# An antibody Fv for a Chloroflexota UPF0235 protein

The target is G4O13_00445, a UPF0235 family protein from Chloroflexota. The binding site spans two helical stretches, a short piece of strand and the neighbouring loops, including the C-terminal tail.

Target sequence: MSQKKATIQVHVQPGARSNELSWLEDGILRVKVTAPPRKGRANQALVALMAEVLGVPKSAVQIIRGTTGRRKLLAIQGLDSGELKKRLSVVEAGK

Starting Fv, with its VH and VL chains: VH: QVQLKQSGPGLVQPSQSLSITCTVSGFSPTSHVDHWVRQSPGKGLEWLGVIFSSGLTSYNTPFTSRLSINKDNSKSQVFFKMNSLQSNDTAIYYCARQDSDSIGVFEYWGQGTLVTVSA VL: DILLTQSPVILSVSPGERVSFSCRASQSIDNDLHWYQQRTNGSPRLLIKYASTLESGIPSRFSGSGSGTDFTLSINSVESEDIADYYCQQSDGGPLTFGAGTKLELK

Modelled complex:
Amino acid sequence: MSQKKATIQVHVQPGARSNELSWLEDGILRVKVTAPPRKGRANQALVALMAEVLGVPKSAVQIIRGTTGRRKLLAIQGLDSGELKKRLSVVEAGK
Amino acid sequence: QVQLKQSGPGLVQPSQSLSITCTVSGFSPTSHVDHWVRQSPGKGLEWLGVIFSSGLTSYNTPFTSRLSINKDNSKSQVFFKMNSLQSNDTAIYYCARQDSDSIGVFEYWGQGTLVTVSA
Amino acid sequence: DILLTQSPVILSVSPGERVSFSCRASQSIDNDLHWYQQRTNGSPRLLIKYASTLESGIPSRFSGSGSGTDFTLSINSVESEDIADYYCQQSDGGPLTFGAGTKLELK
Repeated sequence: MSQKKATIQVHVQPGARSNELSWLEDGILRVKVTAPPRKGRANQALVALMAEVLGVPKSAVQIIRGTTGRRKLLAIQGLDSGELKKRLSVVEAGK
Repeated sequence: QVQLKQSGPGLVQPSQSLSITCTVSGFSPTSHVDHWVRQSPGKGLEWLGVIFSSGLTSYNTPFTSRLSINKDNSKSQVFFKMNSLQSNDTAIYYCARQDSDSIGVFEYWGQGTLVTVSA
Repeated sequence: DILLTQSPVILSVSPGERVSFSCRASQSIDNDLHWYQQRTNGSPRLLIKYASTLESGIPSRFSGSGSGTDFTLSINSVESEDIADYYCQQSDGGPLTFGAGTKLELK
């Protein structure tokens, strides 16, 4: 029985020119999405991008806090916190 | 029967740019993740970077200033460009498609493009 | 960066013998270790993922074991088509890294 889950705090920037991920100083992951900030489109794009990057189904990615704000807490089913960090390390933006 | 076919020049002058196109065929259009890896006598197999179906990219740190990966999903093509080549960039360059269930596992590889940078 | 050290550099065996390839990581990488075969003039070919999971289409004479820092690829009865270089690769953290390879030769 898989009960692994992890959480991550993100800051979403909708309407960006390109999709991007970067770490902010306080351990928050900044997520730029090209989708506009309306009708839940930015949230859908956030979920899709995180699922792709983490290699999990979209259904495994849930916004558990901050649905209407730019700062959000995500829950990721199927990964523990160590696995989450490992998978994100492949996609870290170069400096 | 997935195939990755690579193009691009074989001989490059110092300071010039390298461009390789990787064309993917043999399966239905879906979200895919593609990596670039080179193989040289001096450093062996070396991961260069990745592009996701969304266009998101990540580059290995030594290459961030001179590597650009782009894609055209409608043509199933991935484009690799690296600037400012020097003699130690002589290598075989591969595109590789990530395993559908596994981040960082290379299920399919292109045939490789030998790039020689003249001294 | 996570360093992968493969040993030995060259393995020389007779057909039908069992052979083992070693890969050691500079830090624990759990089971995030994968094995590739590269024949002369060929591209790398995925054999085993996650230390021990045999990729579809790979002959059952290949197997993998290990976790943490010490990993082994084995061929239980070497065939002539197995002449190749063998590489380990880790996906535990970026940048993704490869070992320097082990060359398998017959006789």

Numbering runs sequentially along each chain and follows no antibody scheme. Every structure and outcome here is computed, and none has been confirmed by experiment.

At the start, VH F52 rests against target E52, V53 and V91, while VH S53 and S54 hydrogen-bond to target E52. VH L56 covers target N19, E20, L21 and L49, and VH I103 lies against target L54, G55, R87 and V90. VL L96 also meets target V90, and VL D30, D32 and D92 form salt bridges with target K86.

Each design edits the parent, meaning the best design so far, and is compared with it.

## The CDR3 loops

The VH G104Y variant is predicted to bind the target more avidly than the starting Fv. The glycine, in CDR-H3, has no lasting contact. Tyrosine lies against target V90 and hydrogen-bonds to the backbone of target V53 and R87. VH W47 also comes to meet V90, while VH I103 leaves it and VL D32 loses its salt bridge. Tyrosine probably suits this spot by offering both a ring for the nonpolar valine and a hydroxyl for the backbone. This design becomes the parent.

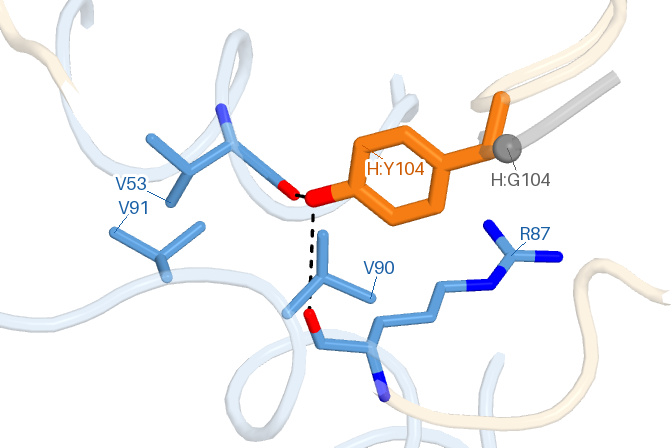
VH G104Y with target V53, R87, V90 and V91, showing the old side chain in gray, the new one in orange and target residues in blue. Here and below, any dashes link polar atoms that lie close in one sampled model; the text goes by what most predictions agree on, which may be fewer bonds.

VL G93N is expected to leave the binder holding the target about as tightly as before. This CDR-L3 glycine only brushes target K86, S89 and V90, whereas asparagine hydrogen-bonds to S89. The new bond may merely repay the cost of taking those polar groups out of water. The parent stays.

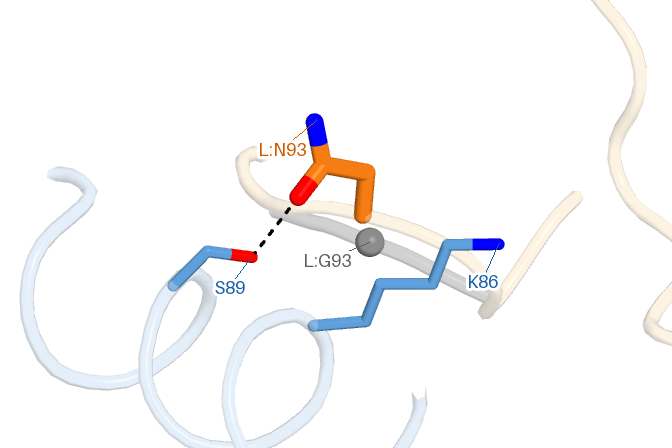
VL G93N with target K86 and S89.

## The heavy chain around target E52

Once VH S53N is made, the modelled interaction is preserved much as in the parent. The CDR-H2 serine bonds to target E52 through both its backbone and its side chain. Asparagine keeps only the backbone bond, and VH S54 adds a backbone bond to the same glutamate. The serine hydroxyl seems replaceable, but the edit is not kept.

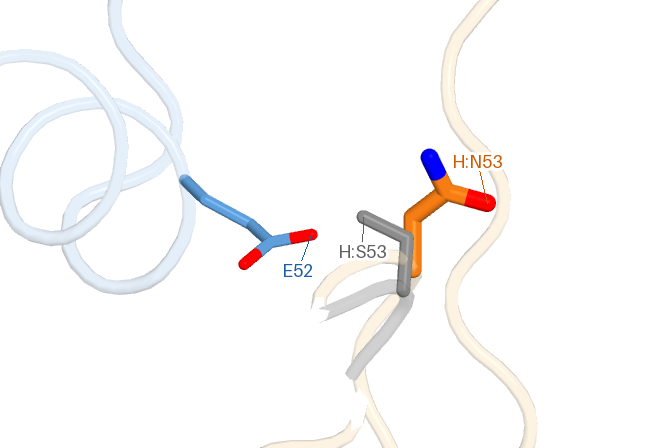
VH S53N with target E52.

What happens to predicted binding with VH V33E is that it falls sharply. The valine, in CDR-H1, sits against target E52, and the glutamate finds no stable partner. The Fv settles in a different position, with VH F52 and S58 leaving target V91 and VH I103 leaving target L54. Repulsion between the glutamates is a plausible cause, and contacts gained elsewhere, including the VL D32 salt bridge, do not compensate.

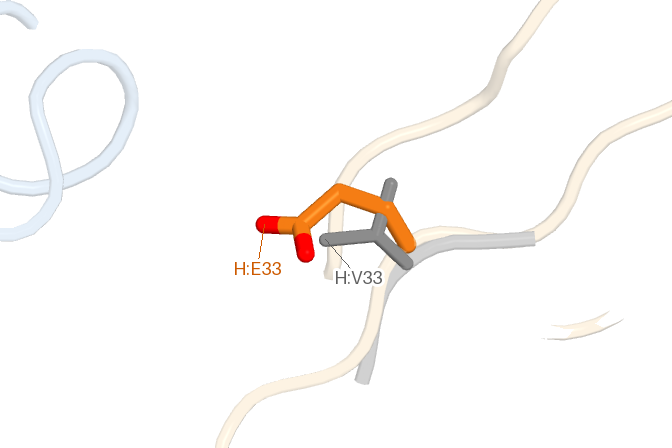
VH V33E, with the old binder laid onto the new pose and no target residue close enough to draw.

The VH S54D form is expected to grip the target less tightly. Serine bonds to target N19 through its backbone and to target E52 through its hydroxyl. Aspartate still bonds to N19, but places a negative charge near E52. Trading a hydrogen-bond donor for a like charge probably explains the loss, and the serine stays.

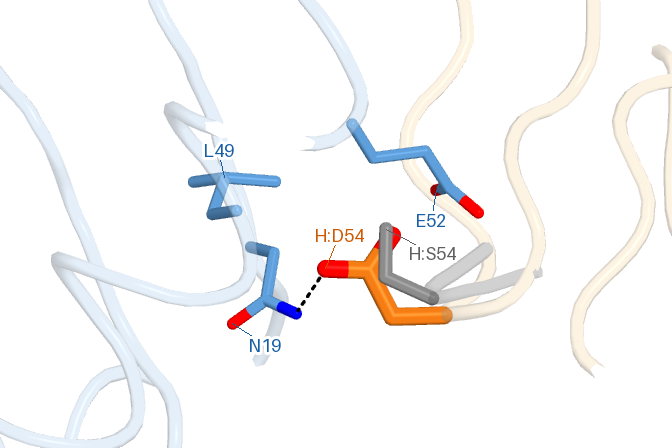
VH S54D with target N19, L49 and E52.

## The VH side chains near target V53

The VH Y104I variant is predicted to bind less avidly than the parent. Isoleucine keeps the contact with target V90 but cannot make tyrosine's hydrogen bonds to the backbone of target V53 and R87. Next door, VH I103 loses target L54 and G55. Nonpolar bulk alone appears to be insufficient here.

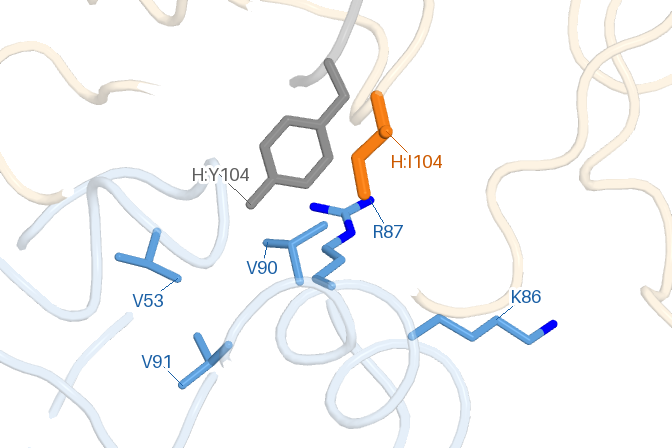
VH Y104I with target V53, K86, R87, V90 and V91.

As modelled, VH Y104D leaves the binder holding the target far less tightly. Aspartate hydrogen-bonds to target S89 but gives up tyrosine's backbone bonds and its contact with target V90. The Fv moves, and VH F52 and S58 lose target V91. Together with glycine and isoleucine, this suggests that the position needs both nonpolar surface and a long reach to the backbone. Tyrosine stays.

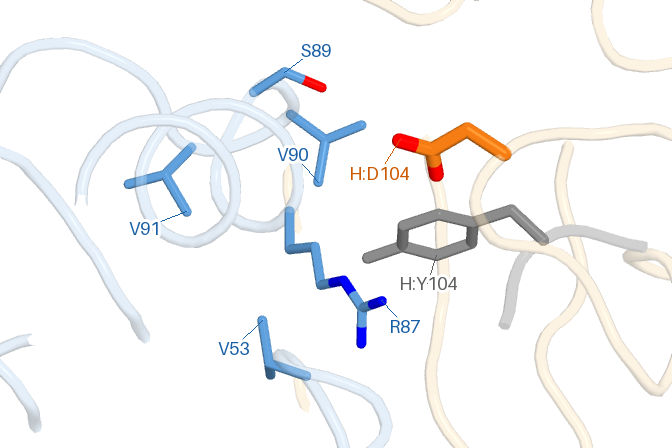
VH Y104D with target V53, R87, S89, V90 and V91.

Once VH F52E is made, the predicted interaction is severely undermined. The CDR-H2 phenylalanine lies against target E52, V53 and V91. With glutamate, the complex cannot be placed reliably, so its contacts are unknown. Removing a ring from between the valines and adding an acid beside target E52 could both contribute. The edit is dropped.

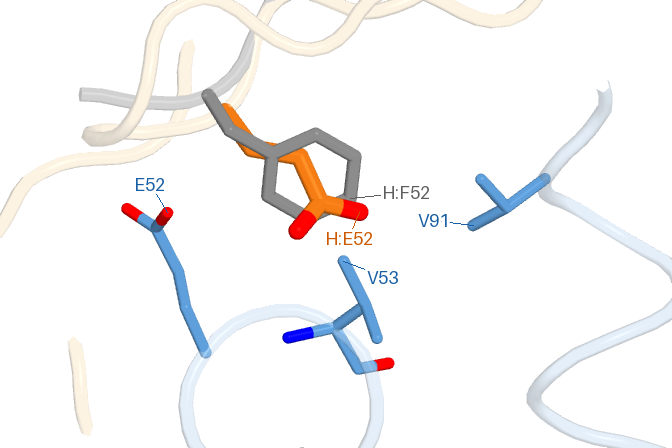
VH F52E laid onto the parent's pose, with target E52, V53 and V91.

## CDR-H2 and CDR-L3

With VH T57I, computed binding stays about where it is. Neither threonine nor isoleucine keeps up a contact with the target, so the extra nonpolar surface seems to have nothing to cover. VH Y104 gains contact with target R87, to no clear benefit, and the parent is retained.

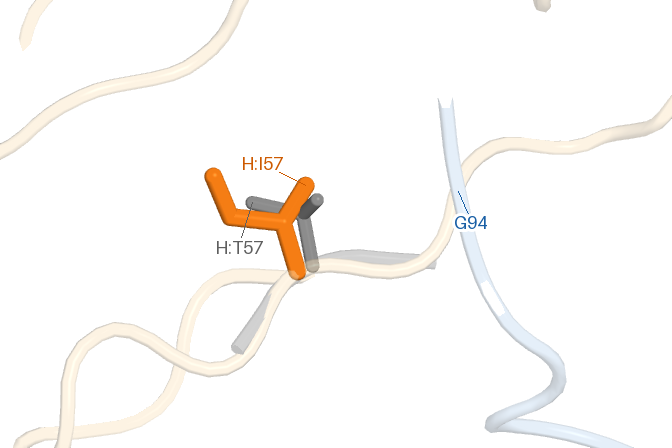
VH T57I with target G94.

The VL L96A form is predicted to grip the target much less tightly. The CDR-L3 leucine touches target V90, which alanine no longer reaches. VH W47 loses V90 as well, and VH F52 and S58 lose target V91. The leucine thus seems to support a nonpolar cradle that both chains build around the target's tail, and it stays.

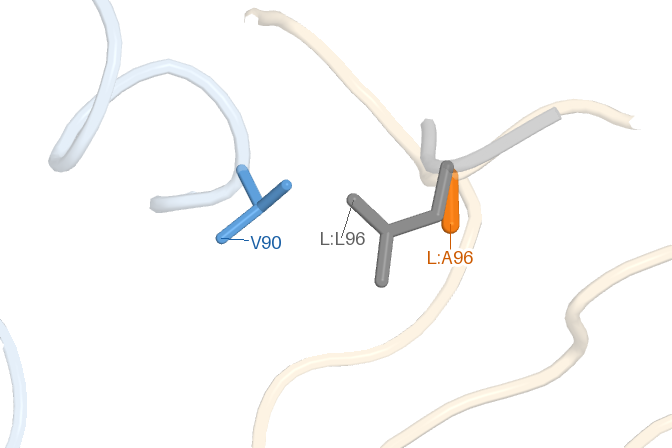
VL L96A with target V90.

The VH S53P variant is expected to bind more avidly than the parent. Proline has neither a hydroxyl nor a backbone NH, so serine's bonds to target E52 give way to a glancing contact. VH S54 gains a backbone bond to E52 and VH Y104 settles against target R87, while Y104 loses its bond to target V53 and VH I103 leaves target G55.

These contacts do not explain the improvement, since both gains also appear in designs that fare no better than their parent. Proline may instead stiffen CDR-H2 in a useful shape. The parent now carries VH S53P/G104Y.

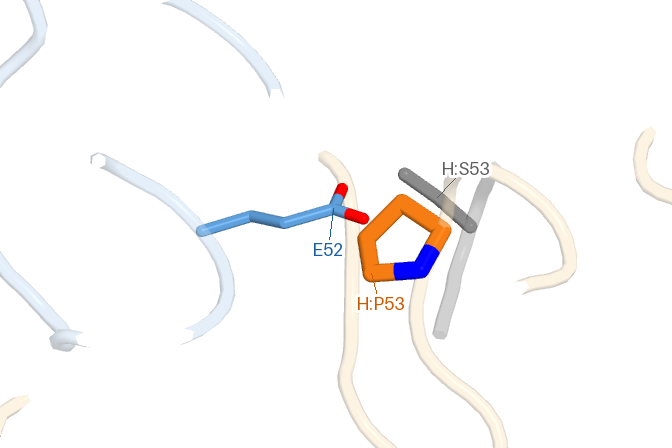
VH S53P with target E52.

## CDR-H2 along the target's tail

VH Y59Q is predicted to leave the binder attached about as tightly as the new parent. The tyrosine shares a backbone-to-backbone hydrogen bond with target G94, and glutamine has no persistent contact. That bond, near the very end of the target, seems to be worth little. The edit is not carried forward.

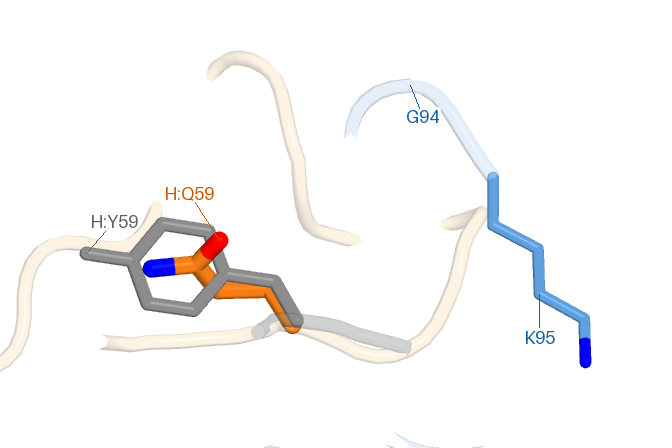
VH Y59Q with target G94 and K95.

Once VH S58D is made, the modelled interaction is greatly weakened. Serine fits against target V91 and hydrogen-bonds to the backbone of target V90 and V91. With aspartate, no trustworthy arrangement of the complex emerges. A larger, charged group is probably hard to accommodate against valines and backbone carbonyls, so the serine stays.

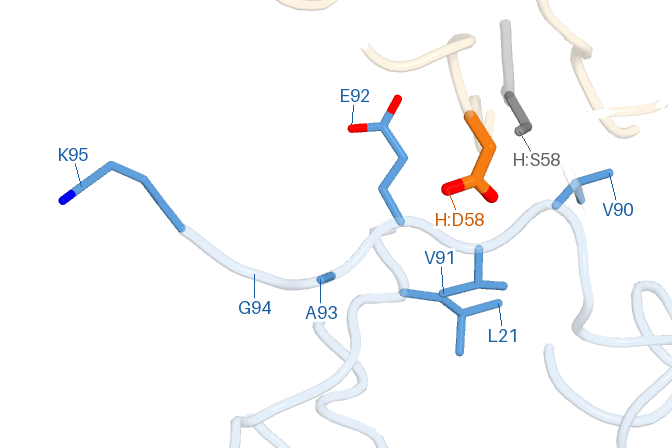
VH S58D with target L21, V90, V91, E92, A93, G94 and K95.

What VH Y59V does to predicted binding is leave it roughly unchanged. Valine only grazes target G94 and K95, and the backbone bond to G94 is lost. With tyrosine, glutamine and valine all faring alike, this side chain seems to matter little. The parent stands.

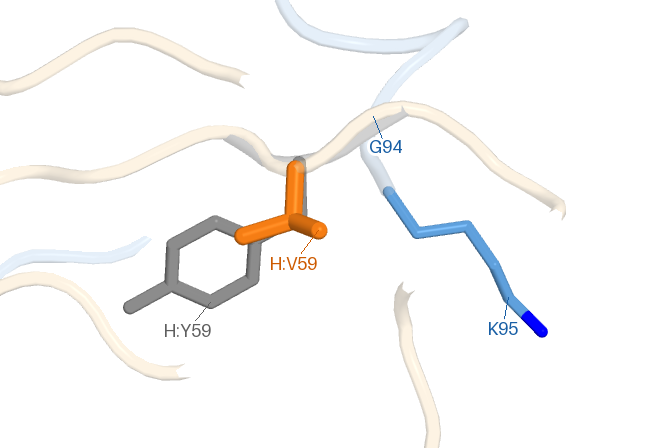
VH Y59V with target G94 and K95.

The VH S58A form is expected to grip about as tightly as the parent. Alanine keeps the contact with target V91 but loses serine's hydrogen bonds to the tail's backbone. Those bonds therefore look dispensable, which suggests that aspartate's trouble is its charge or size. The parent keeps its serine.

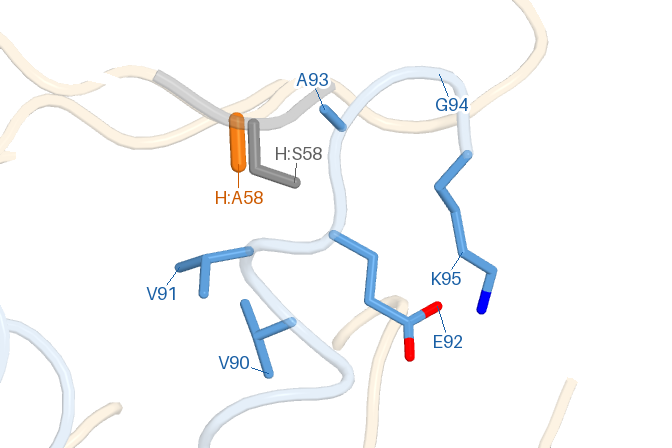
VH S58A with target V90, V91, E92, A93, G94 and K95.

## The VH and VL sides of the site

The VH F52Y variant is predicted to bind more avidly than the parent. The ring still lies against target E52 and V53 but no longer meets V91. VH S58 moves from target V91 to rest against V90, losing its bond to V90's backbone, and the VH Y59 backbone bonds to target E92. The added hydroxyl has no evident bonding partner, so the benefit may come from the reseating of the tail. The edit joins the parent.

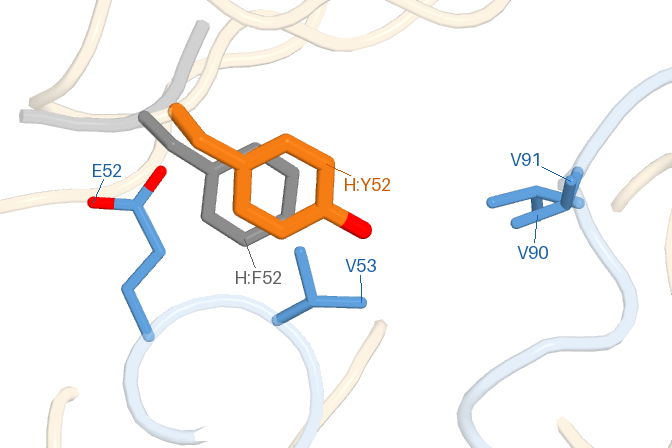
VH F52Y with target E52, V53, V90 and V91.

As modelled, VL G93N leaves this updated parent binding about as tightly as before. Glycine and asparagine both only skim target S89, and the hydrogen bond seen earlier does not form. With or without that bond, asparagine offers no clear advantage and is not kept.

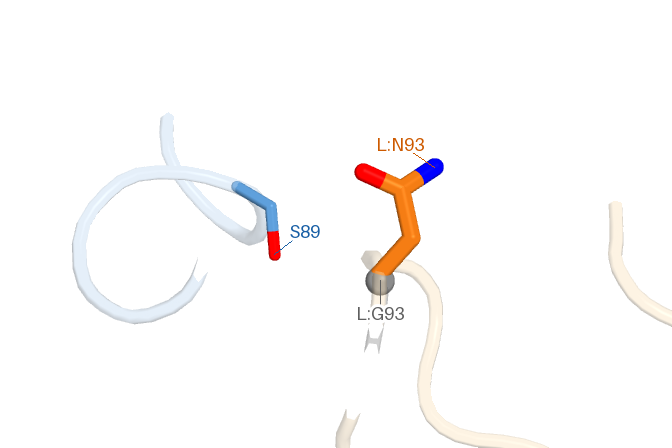
VL G93N with target S89.

## The whole interface

The best design overall carries VH F52Y/S53P/G104Y and the original VL. It is predicted to bind far better than the starting Fv, with a confidently modelled interface.

Final sequence: VH: QVQLKQSGPGLVQPSQSLSITCTVSGFSPTSHVDHWVRQSPGKGLEWLGVIYPSGLTSYNTPFTSRLSINKDNSKSQVFFKMNSLQSNDTAIYYCARQDSDSIYVFEYWGQGTLVTVSA VL: DILLTQSPVILSVSPGERVSFSCRASQSIDNDLHWYQQRTNGSPRLLIKYASTLESGIPSRFSGSGSGTDFTLSINSVESEDIADYYCQQSDGGPLTFGAGTKLELK

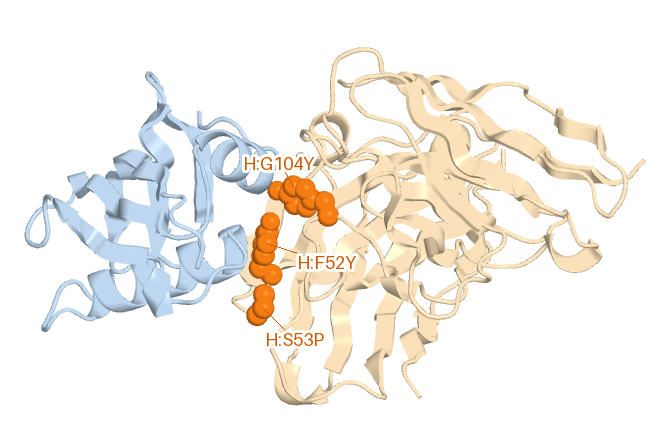
The final complex, with the target in pale blue, the binder in pale orange and side chains that differ from the start as orange spheres.

The predictions favor a close nonpolar fit around target V90, supplied by VH W47, S58 and Y104 together with VL L96. That leucine should keep its bulk. At VH 104, tyrosine does best of the residues tried, covering target V90 and R87 while bonding to R87's backbone. VH 58 does well with a small, uncharged side chain.

Against target E52 and V53, they favor an aromatic ring at VH 52, preferably tyrosine, followed by proline at VH 53 and a hydrogen-bond donor such as serine at VH 54. The final model also retains VH L56 against target L21 and L49, and the salt bridges from VL D30, D32 and D92 to target K86, though no edit tests these directly. The edits at VH 57, VH 59 and VL 93 make little difference.

The main thing to avoid is negative charge facing target E52 or the valines. Acids at VH 33, 52, 54, 58 and 104 all lower predicted binding, most of them sharply.